The target was anaerobic ribonucleoside-triphosphate reductase.

Target sequence (residues written without a prefix): MHILLDLVSKEIKMVVVIKRDGSNQPFDINKIVNAILSAQEKIGKSDFDQALQVSLQVQDKVIHDESITIPEMHEVVEYTLMENNLFPVAREYIAYRSHRDTLRGLGGQDA

Starting antibody Fv (heavy chain H: and light chain L:, each numbered sequentially): VH: QVQLVQSGAEVKKPGASVKVSCKAFGYTFTNYIIHWVRQAPGQGLEWVGWIFPNNGNTNYAQKFQGRVTMTRDTSISTAYMELSRLRSDDTAVYYCARPGRHFDDIGIWGQGTMVTVSS VL: DIQMTQSPSSVSASVGDRVTIACRASESISYQVNWYQQRPGKAPQLLIYAARYLWSGVPSRFSGSGSGTDFTLTINSLQPEDFATYYCQQNVNERSTFGGGTKLEIK

Predicted starting complex, target first:
Amino acid sequence: MHILLDLVSKEIKMVVVIKRDGSNQPFDINKIVNAILSAQEKIGKSDFDQALQVSLQVQDKVIHDESITIPEMHEVVEYTLMENNLFPVAREYIAYRSHRDTLRGLGGQDA
Amino acid sequence: QVQLVQSGAEVKKPGASVKVSCKAFGYTFTNYIIHWVRQAPGQGLEWVGWIFPNNGNTNYAQKFQGRVTMTRDTSISTAYMELSRLRSDDTAVYYCARPGRHFDDIGIWGQGTMVTVSS
Amino acid sequence: DIQMTQSPSSVSASVGDRVTIACRASESISYQVNWYQQRPGKAPQLLIYAARYLWSGVPSRFSGSGSGTDFTLTINSLQPEDFATYYCQQNVNERSTFGGGTKLEIK
Repeated sequence: MHILLDLVSKEIKMVVVIKRDGSNQPFDINKIVNAILSAQEKIGKSDFDQALQVSLQVQDKVIHDESITIPEMHEVVEYTLMENNLFPVAREYIAYRSHRDTLRGLGGQDA
Repeated sequence: QVQLVQSGAEVKKPGASVKVSCKAFGYTFTNYIIHWVRQAPGQGLEWVGWIFPNNGNTNYAQKFQGRVTMTRDTSISTAYMELSRLRSDDTAVYYCARPGRHFDDIGIWGQGTMVTVSS
Repeated sequence: DIQMTQSPSSVSASVGDRVTIACRASESISYQVNWYQQRPGKAPQLLIYAARYLWSGVPSRFSGSGSGTDFTLTINSLQPEDFATYYCQQNVNERSTFGGGTKLEIK
């Protein structure tokens, strides 16, 4: 009980990202922004403001979790793109991630 | 309130080491990297490196490789920077800082610790 | 490491002037540029993030622009409290570098 009271009185949570190899890394919104930008570029529609807007929405959805894995983060990105009616971007995001996972087989890079 | 509070000023002789502390308040210490940035009198900002308190991973600017060690004590939410083999040109204010909440930046700064290296 | 070249190193201006400060990266850093204001004797304060977004509480007379390698900070209608030193900073691949700074002095 006092441990929970200490947490409530002292700290604001921030999600920790669990990489495919099991190691932890800090949350880094730039990785999300760059992944969305890459998907936009594939359809010839780079738009940094849109990429940042979606990334901030993703951050708001996940920031209070204790941790999130890379696959789980990608699912949130994909859902958030669809919520914003960005279906062509979401399709490219899903397709690229699926191709990278298949080609690498082990601990693929996220983009 | 999110806050970083640093240890007090230090005076050292050349060849000695200094260890500056940075205590975190108001957030989950293990979830944000801590940057260290220094500023010599009348000079610009110089990035020293960072530590991720979750696992202790560090990244040092090449200039400081071999002379800087960053550590943390998660039980007291405190980060440390130790600089060894001090020279007079290491005289500077040393800041700890962490990213802001809404984007990956260096948005929250400690008050700074003056380290003076003189014979 | 990515070098940040900031210019000018100092500028002398009057209250009400428009001032532009430039920052150039040695390689493309997309939009990953932050701008800081540092008043004498104080820690730096974040002013602009992601090249062009104002940090909380920053007056609208400040603006940022640019992408890739070339970035600018603009102060419209300079105020007395704006006389300070300004730094650009990049954080690509979690390795930070700062520009050399631009000292803005009252004319």

Every structure and outcome here was computed with a prediction model, not measured.

Step 1 combined H:F52T, L:A50F and L:Y53K, and what they did, basically, was sharply reduce predicted binding. H:F52 had rested against target N24, Q25 and P26, L:A50 against F48, and L:Y53 against L52 while hydrogen-bonding to D49. The variant could not be placed reliably, so its contacts were unknown. Losing aromatic rings from both CDR-H2 and CDR-L2 was a plausible cause. The starting design stayed the running best.

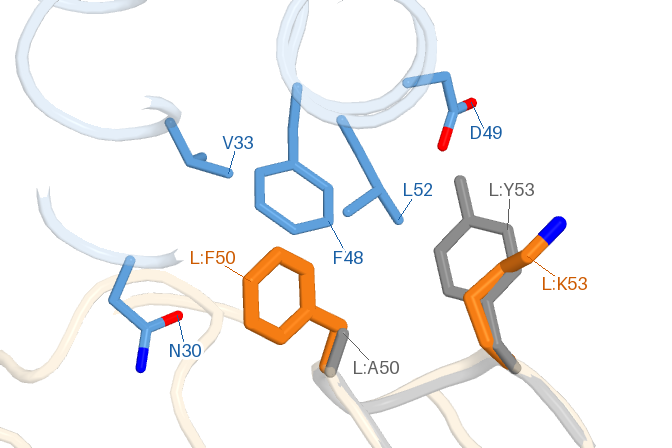
L:A50F and L:Y53K overlaid on the earlier pose near target N30, V33, F48, D49 and L52, with old side chains gray, new ones orange and target residues blue. Throughout, dashed lines are the polar contacts of just the one model drawn; the text follows the consensus of the predictions, so the two can differ.

Step 2 tried H:R101N, H:D104N and L:W55A, which, per the model, probably boosted affinity. In CDR-H3, H:D104 had held a negative charge close to target D28, whereas the similarly sized, neutral asparagine hydrogen-bonded to it. That relief of repulsion was the likeliest explanation, though it was not tested alone. H:N101 kept the arginine's backbone hydrogen bond to Q59, and neither L:W55 nor its replacement had a lasting target contact. L:Q32 also gained a hydrogen bond to N30. All three mutations were carried forward.

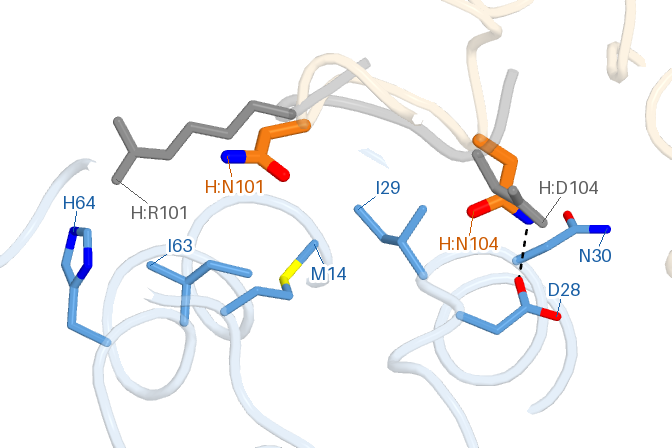
H:R101N and H:D104N, with target M14, D28, I29 and N30.

Step 3 made H:F52Q, L:Y31D and L:E94H. So here was the deal with this variant: it was predicted to bind far worse. The antibody sat differently on the target. H:Q52 lay against target L52 instead of V16 and N24 through P26, L:D31 traded F48 packing for a salt bridge with K45, and L:H94 met F48, whereas the glutamate had paired with K31. These new contacts apparently did not make up for the old arrangement, and the variant was dropped.

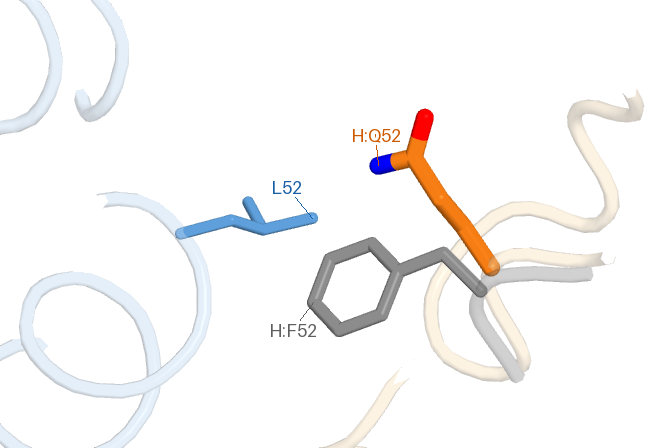
H:F52Q beside target L52, with the old binder overlaid on the new pose.

In step 4, what H:Y32M, L:Q32N and L:Y53K did was cut modelled binding drastically. Beforehand, H:Y32 had leaned on target M14, L:Q32 had hydrogen-bonded to N30, and L:Y53 had engaged D49 and L52. No dependable pose emerged afterward. Lysine might look like a natural partner for D49, but it lacks tyrosine's flat packing surface. Both L:Y53K variants fared badly, although each carried other mutations. The step 2 design remained the running best.

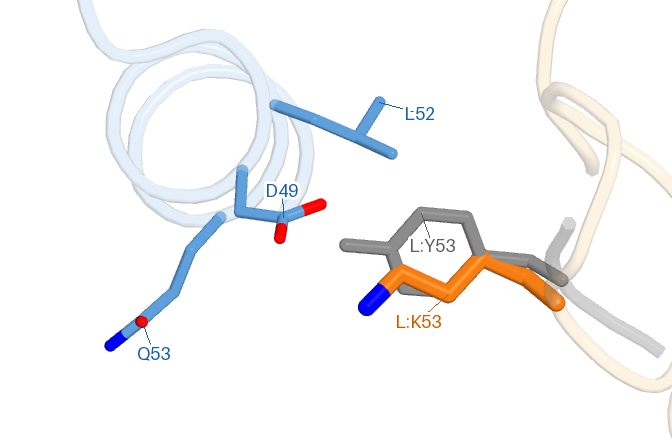
L:Y53K, with target D49, L52 and Q53.

Step 5 brought H:F103T, L:Y53H and L:V92H, and per the model they probably lowered affinity. The H:F103 ring had nestled against target I29, N30 and L52, while the smaller threonine only grazed I29 and Q59. L:H53 preserved the D49 hydrogen bond and L52 packing, and L:V92H gave up just a faint touch on N30. That pointed to lost hydrophobic packing in CDR-H3 as the main cost. None of these mutations was kept.

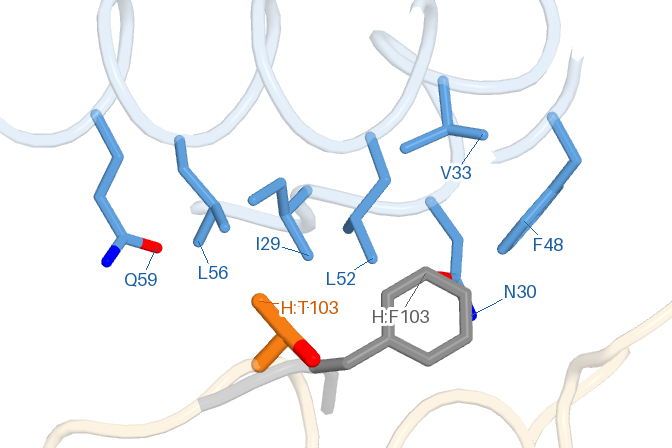
H:F103T, with target I29, N30, L52 and Q59 among the surrounding residues.

Step 6 paired H:N54S with H:N104Y and L:V92K, and the deal here was much weaker predicted binding. H:N54 had hydrogen-bonded to target N24 and H:N104 to D28, while L:V92 had brushed N30. Serine may have been too short, or tyrosine too bulky, to preserve those bonds, but the variant's placement was too uncertain to tell. The running best was unchanged.

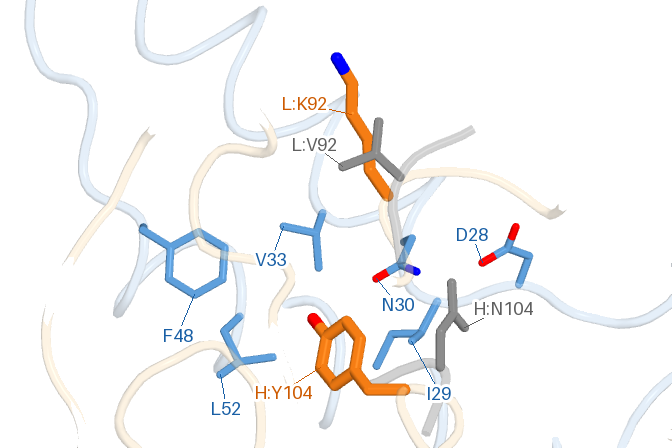
H:N104Y and L:V92K near target D28, I29, N30 and V33.

Step 7 used H:Y32H, H:N55T and H:F103M, which basically made computed binding far worse. The replaced residues had covered separate spots: H:Y32 sat on target M14, H:N55 hydrogen-bonded to the N24 backbone, and H:F103 lay against I29, N30 and L52. Flexible methionine may be a poor substitute for a rigid ring, but without a trustworthy pose the contacts could not explain the loss. The step 2 design stayed.

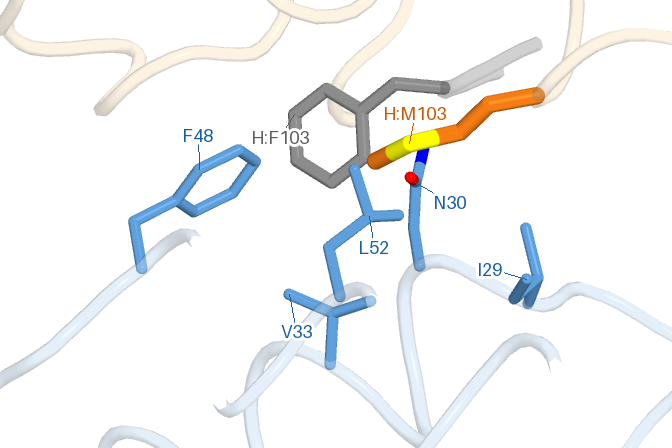
H:F103M, with target I29, N30, V33, F48 and L52.

Step 8 introduced H:N31L, H:Y32I and L:A50F. According to the model, they probably raised affinity. Both new CDR-H1 side chains packed against target M14, a reasonable match for its greasy side chain, though H:N31's hydrogen bond to the M14 backbone and its V16 contact were gone. Where L:A50 had reached only F48, L:F50 spread over I29, N30, V33, F48 and L52. The pose shifted, and H:F103 left I29, N30 and L52 for M14, F27 and Q59. In effect, one phenylalanine took over the other's patch. Broader hydrophobic coverage may have explained the gain, and this variant became the running best.

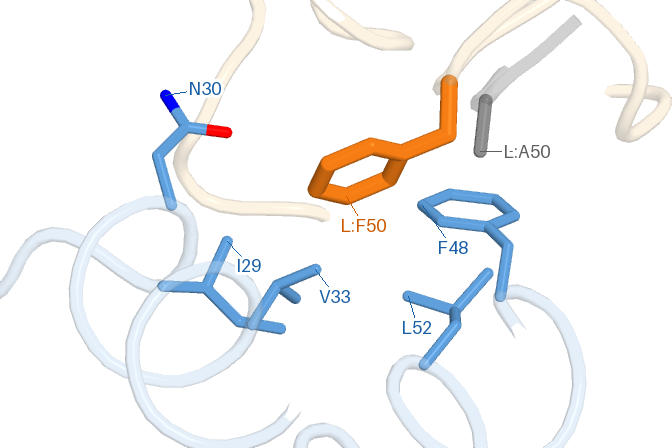
L:A50F, with target I29, N30, V33, F48 and L52.

Step 9 tested H:I32Y, H:N54Y and H:N104P. Here was the deal: the variant was expected to bind far worse. H:Y32 kept target M14 and added a hydrogen bond to the I12 backbone, and H:P104 touched I29 as the asparagine had. H:Y54 lay against V16 and N24 but no longer hydrogen-bonded to N24, which neighboring H:F52 also lost touch with. A disturbed CDR-H2 fit or proline's constraint on CDR-H3 could have hurt, though the contacts alone hardly explained so large a drop. The step 8 design was retained.

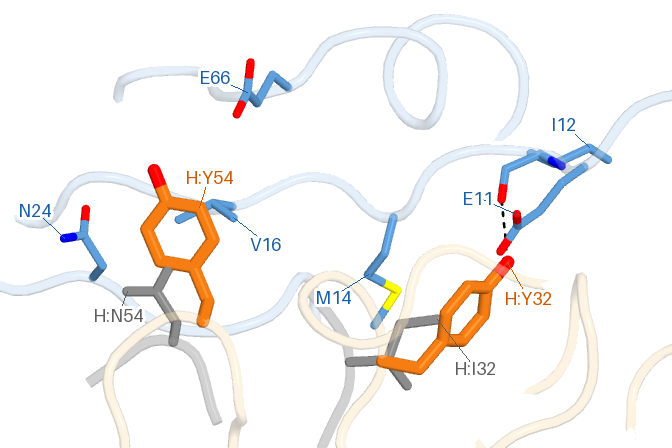
H:N54Y and H:I32Y, with target I12, M14, V16 and N24.

What L:F50I, L:N91Y and L:E94M did in step 10, basically, was reduce predicted binding. Isoleucine held on to target F48 and L52 but missed I29, N30 and V33. L:Y91 replaced a hydrogen bond to N30 with simple packing. L:M94 settled against P26 and D28, removing a repulsion with D28 but also a salt bridge with K31. Elsewhere, H:N104 lost I29, L:Q32 lost its hydrogen bond to N34, and L:Y53 lost F48. The hold on the target's helices seemed to have loosened, and the variant was set aside.

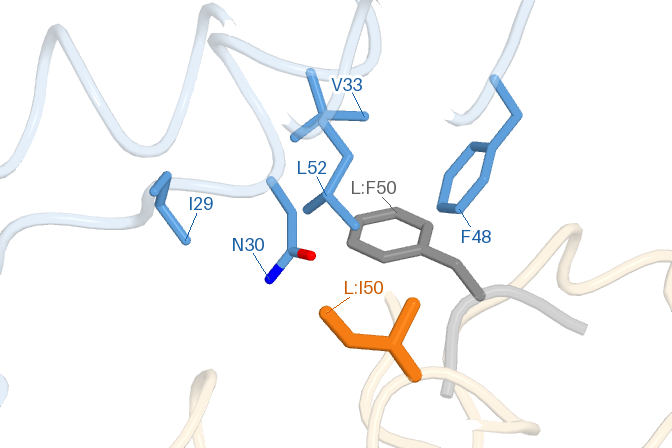
L:F50I beside target I29, N30, V33, F48 and L52.

Step 11 made H:I32F, H:H102S and L:F50A, which, per the model, probably boosted affinity. H:H102 had only skimmed target I29 and Q59. The serine tucked against F27 and I29, formed a backbone-to-backbone hydrogen bond with I29 and hydrogen-bonded to Q59, suggesting that a small polar residue let the loop come closer. H:F32 reached I12 as well as M14.

The pose shifted again. L:A50 gave up the ring's broad coverage for a light touch on F48, while H:F103 left M14, F27 and Q59, returned to I29 and L52, and gained a backbone hydrogen bond to N30. That return may have made L:F50 dispensable. The three mutations shared the credit and entered the running best together.

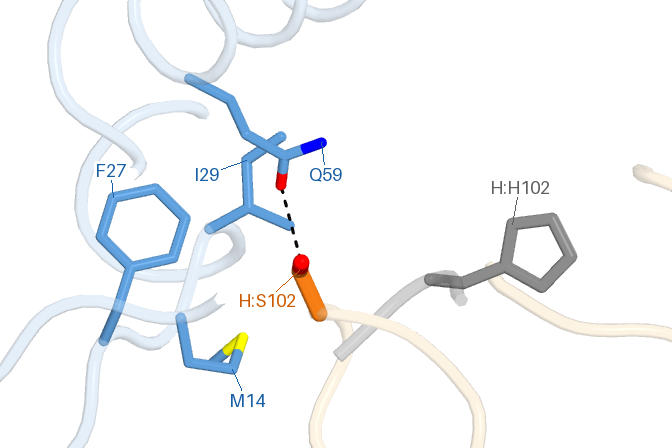
H:H102S, with target M14, F27, I29 and Q59.

Step 12 combined H:Y27K, H:F52L and H:S102A, and the deal with this one was far poorer modelled binding. H:Y27 had scarcely met target E11, but H:F52 had covered N24 through P26 and H:S102 had engaged F27, I29 and Q59. The model found no convincing placement for the variant. Leucine lacks the flat ring and alanine lacks the hydroxyl, so either loss could have mattered. The step 11 design remained the running best.

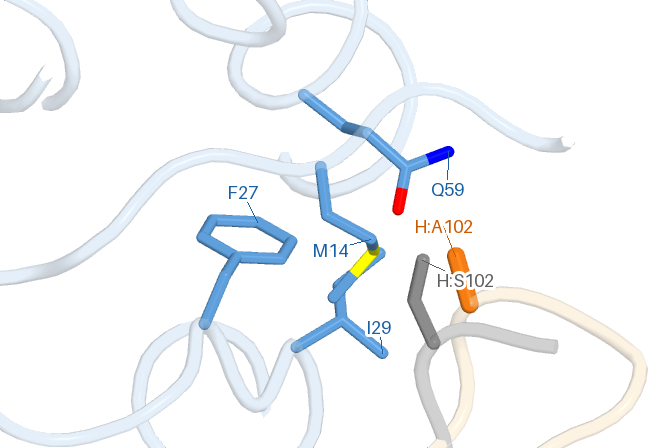
H:S102A overlaid on the earlier pose, with target M14, F27, I29 and Q59.

In step 13, what H:S102M, H:F103V and L:R52A did was greatly weaken predicted binding. H:M102 lost the serine's hydrogen bonds and merely brushed target V8, I29 and Q59. H:V103 made only glancing contact with I29 and N30, without the L52 packing or the backbone bond to N30. L:R52A removed the salt bridge to D49, and L:E94 stopped packing against K31. A poorer CDR-H3 fit and the lost charge pair probably both contributed. Nothing was carried forward.

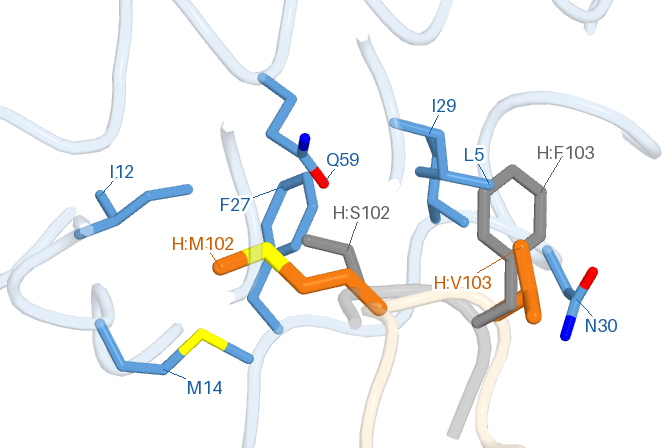
H:S102M and H:F103V, with target F27, I29, N30 and Q59.

Step 14 tried H:R98M, L:Y31V and L:Q32R. Per the model, they probably lowered affinity by a wide margin. H:R98 had made only marginal contact with target I12. In CDR-L1, however, L:Y31 had lain across N30, V33, L37 and F48 and hydrogen-bonded to both the side chain and backbone of N30, while L:Q32 had touched N30 and bonded to N34. Valine seemed unlikely to match the tyrosine's reach, though there was no reliable pose to check. The running best held.

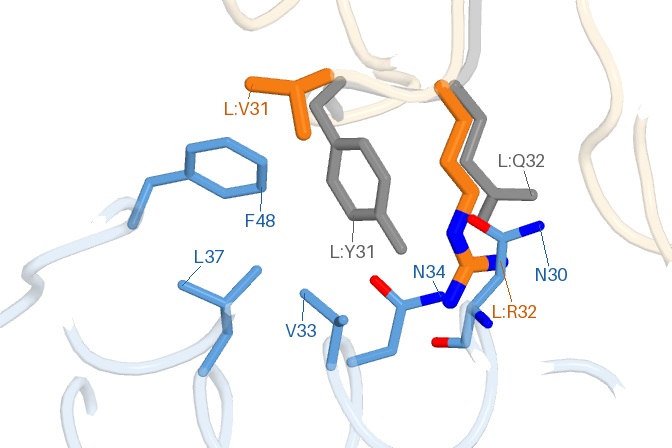
L:Y31V and L:Q32R overlaid on the earlier pose, with target N30, V33, N34, L37 and F48.

Step 15 made H:L31R, L:Y31F and L:E94F. So here was the deal: predicted binding was far worse. The new contacts could not be established, but each mutation threatened an old one. Arginine put a charge where H:L31 had rested on target M14, L:Y31F removed the hydroxyl available for bonding to N30, and L:E94F removed the charge that had paired with K31. Any of these could have contributed, and the variant was dropped.

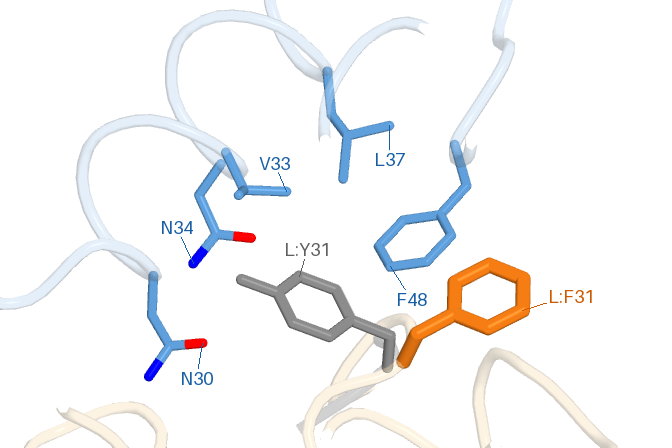
L:Y31F overlaid on the earlier pose, with target N30, V33, N34, L37 and F48.

The best design overall came from step 11 and differed from the start by H:N31L, H:Y32F, H:R101N, H:H102S, H:D104N and L:W55A. It was predicted to bind far better than the start, with moderate confidence in its modelled interface.

Final sequence: VH: QVQLVQSGAEVKKPGASVKVSCKAFGYTFTLFIIHWVRQAPGQGLEWVGWIFPNNGNTNYAQKFQGRVTMTRDTSISTAYMELSRLRSDDTAVYYCARPGNSFNDIGIWGQGTMVTVSS VL: DIQMTQSPSSVSASVGDRVTIACRASESISYQVNWYQQRPGKAPQLLIYAARYLASGVPSRFSGSGSGTDFTLTINSLQPEDFATYYCQQNVNERSTFGGGTKLEIK

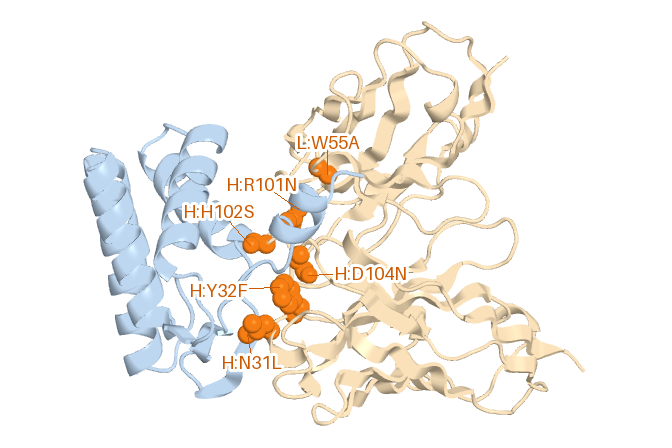
The whole final complex, with the target pale blue, the binder pale orange and the side chains that differ from the start as orange spheres.

Since mutations always came in groups, the preferences at single positions were inferences. On the heavy chain, the predictions favored hydrophobic H:L31 and H:F32 at the target's I12 and M14 loop, and aromatic H:F52 over N24 through P26, with H:N54 and H:N55 hydrogen-bonding to N24. In CDR-H3 they favored small, polar H:S102 beside F27, I29 and Q59, the H:F103 ring against I29 and L52, and neutral H:N104 over an acid near D28.

On the light chain, they favored tyrosines that could both pack and hydrogen-bond: L:Y31 along the target's N30 helix, and L:Y53 at F48, D49 and L52. The L:Q32 amide bonded to N34, while L:R52 and L:E94 supplied opposite charges for D49 and K31. Either alanine or phenylalanine could serve at L:50, apparently depending on where H:F103 sat. The predictions argued against removing the rings of H:F52 or H:F103, replacing either of those tyrosines, putting a bulky residue at H:102, or giving up the salt bridges or the hydrogen bonds to N24.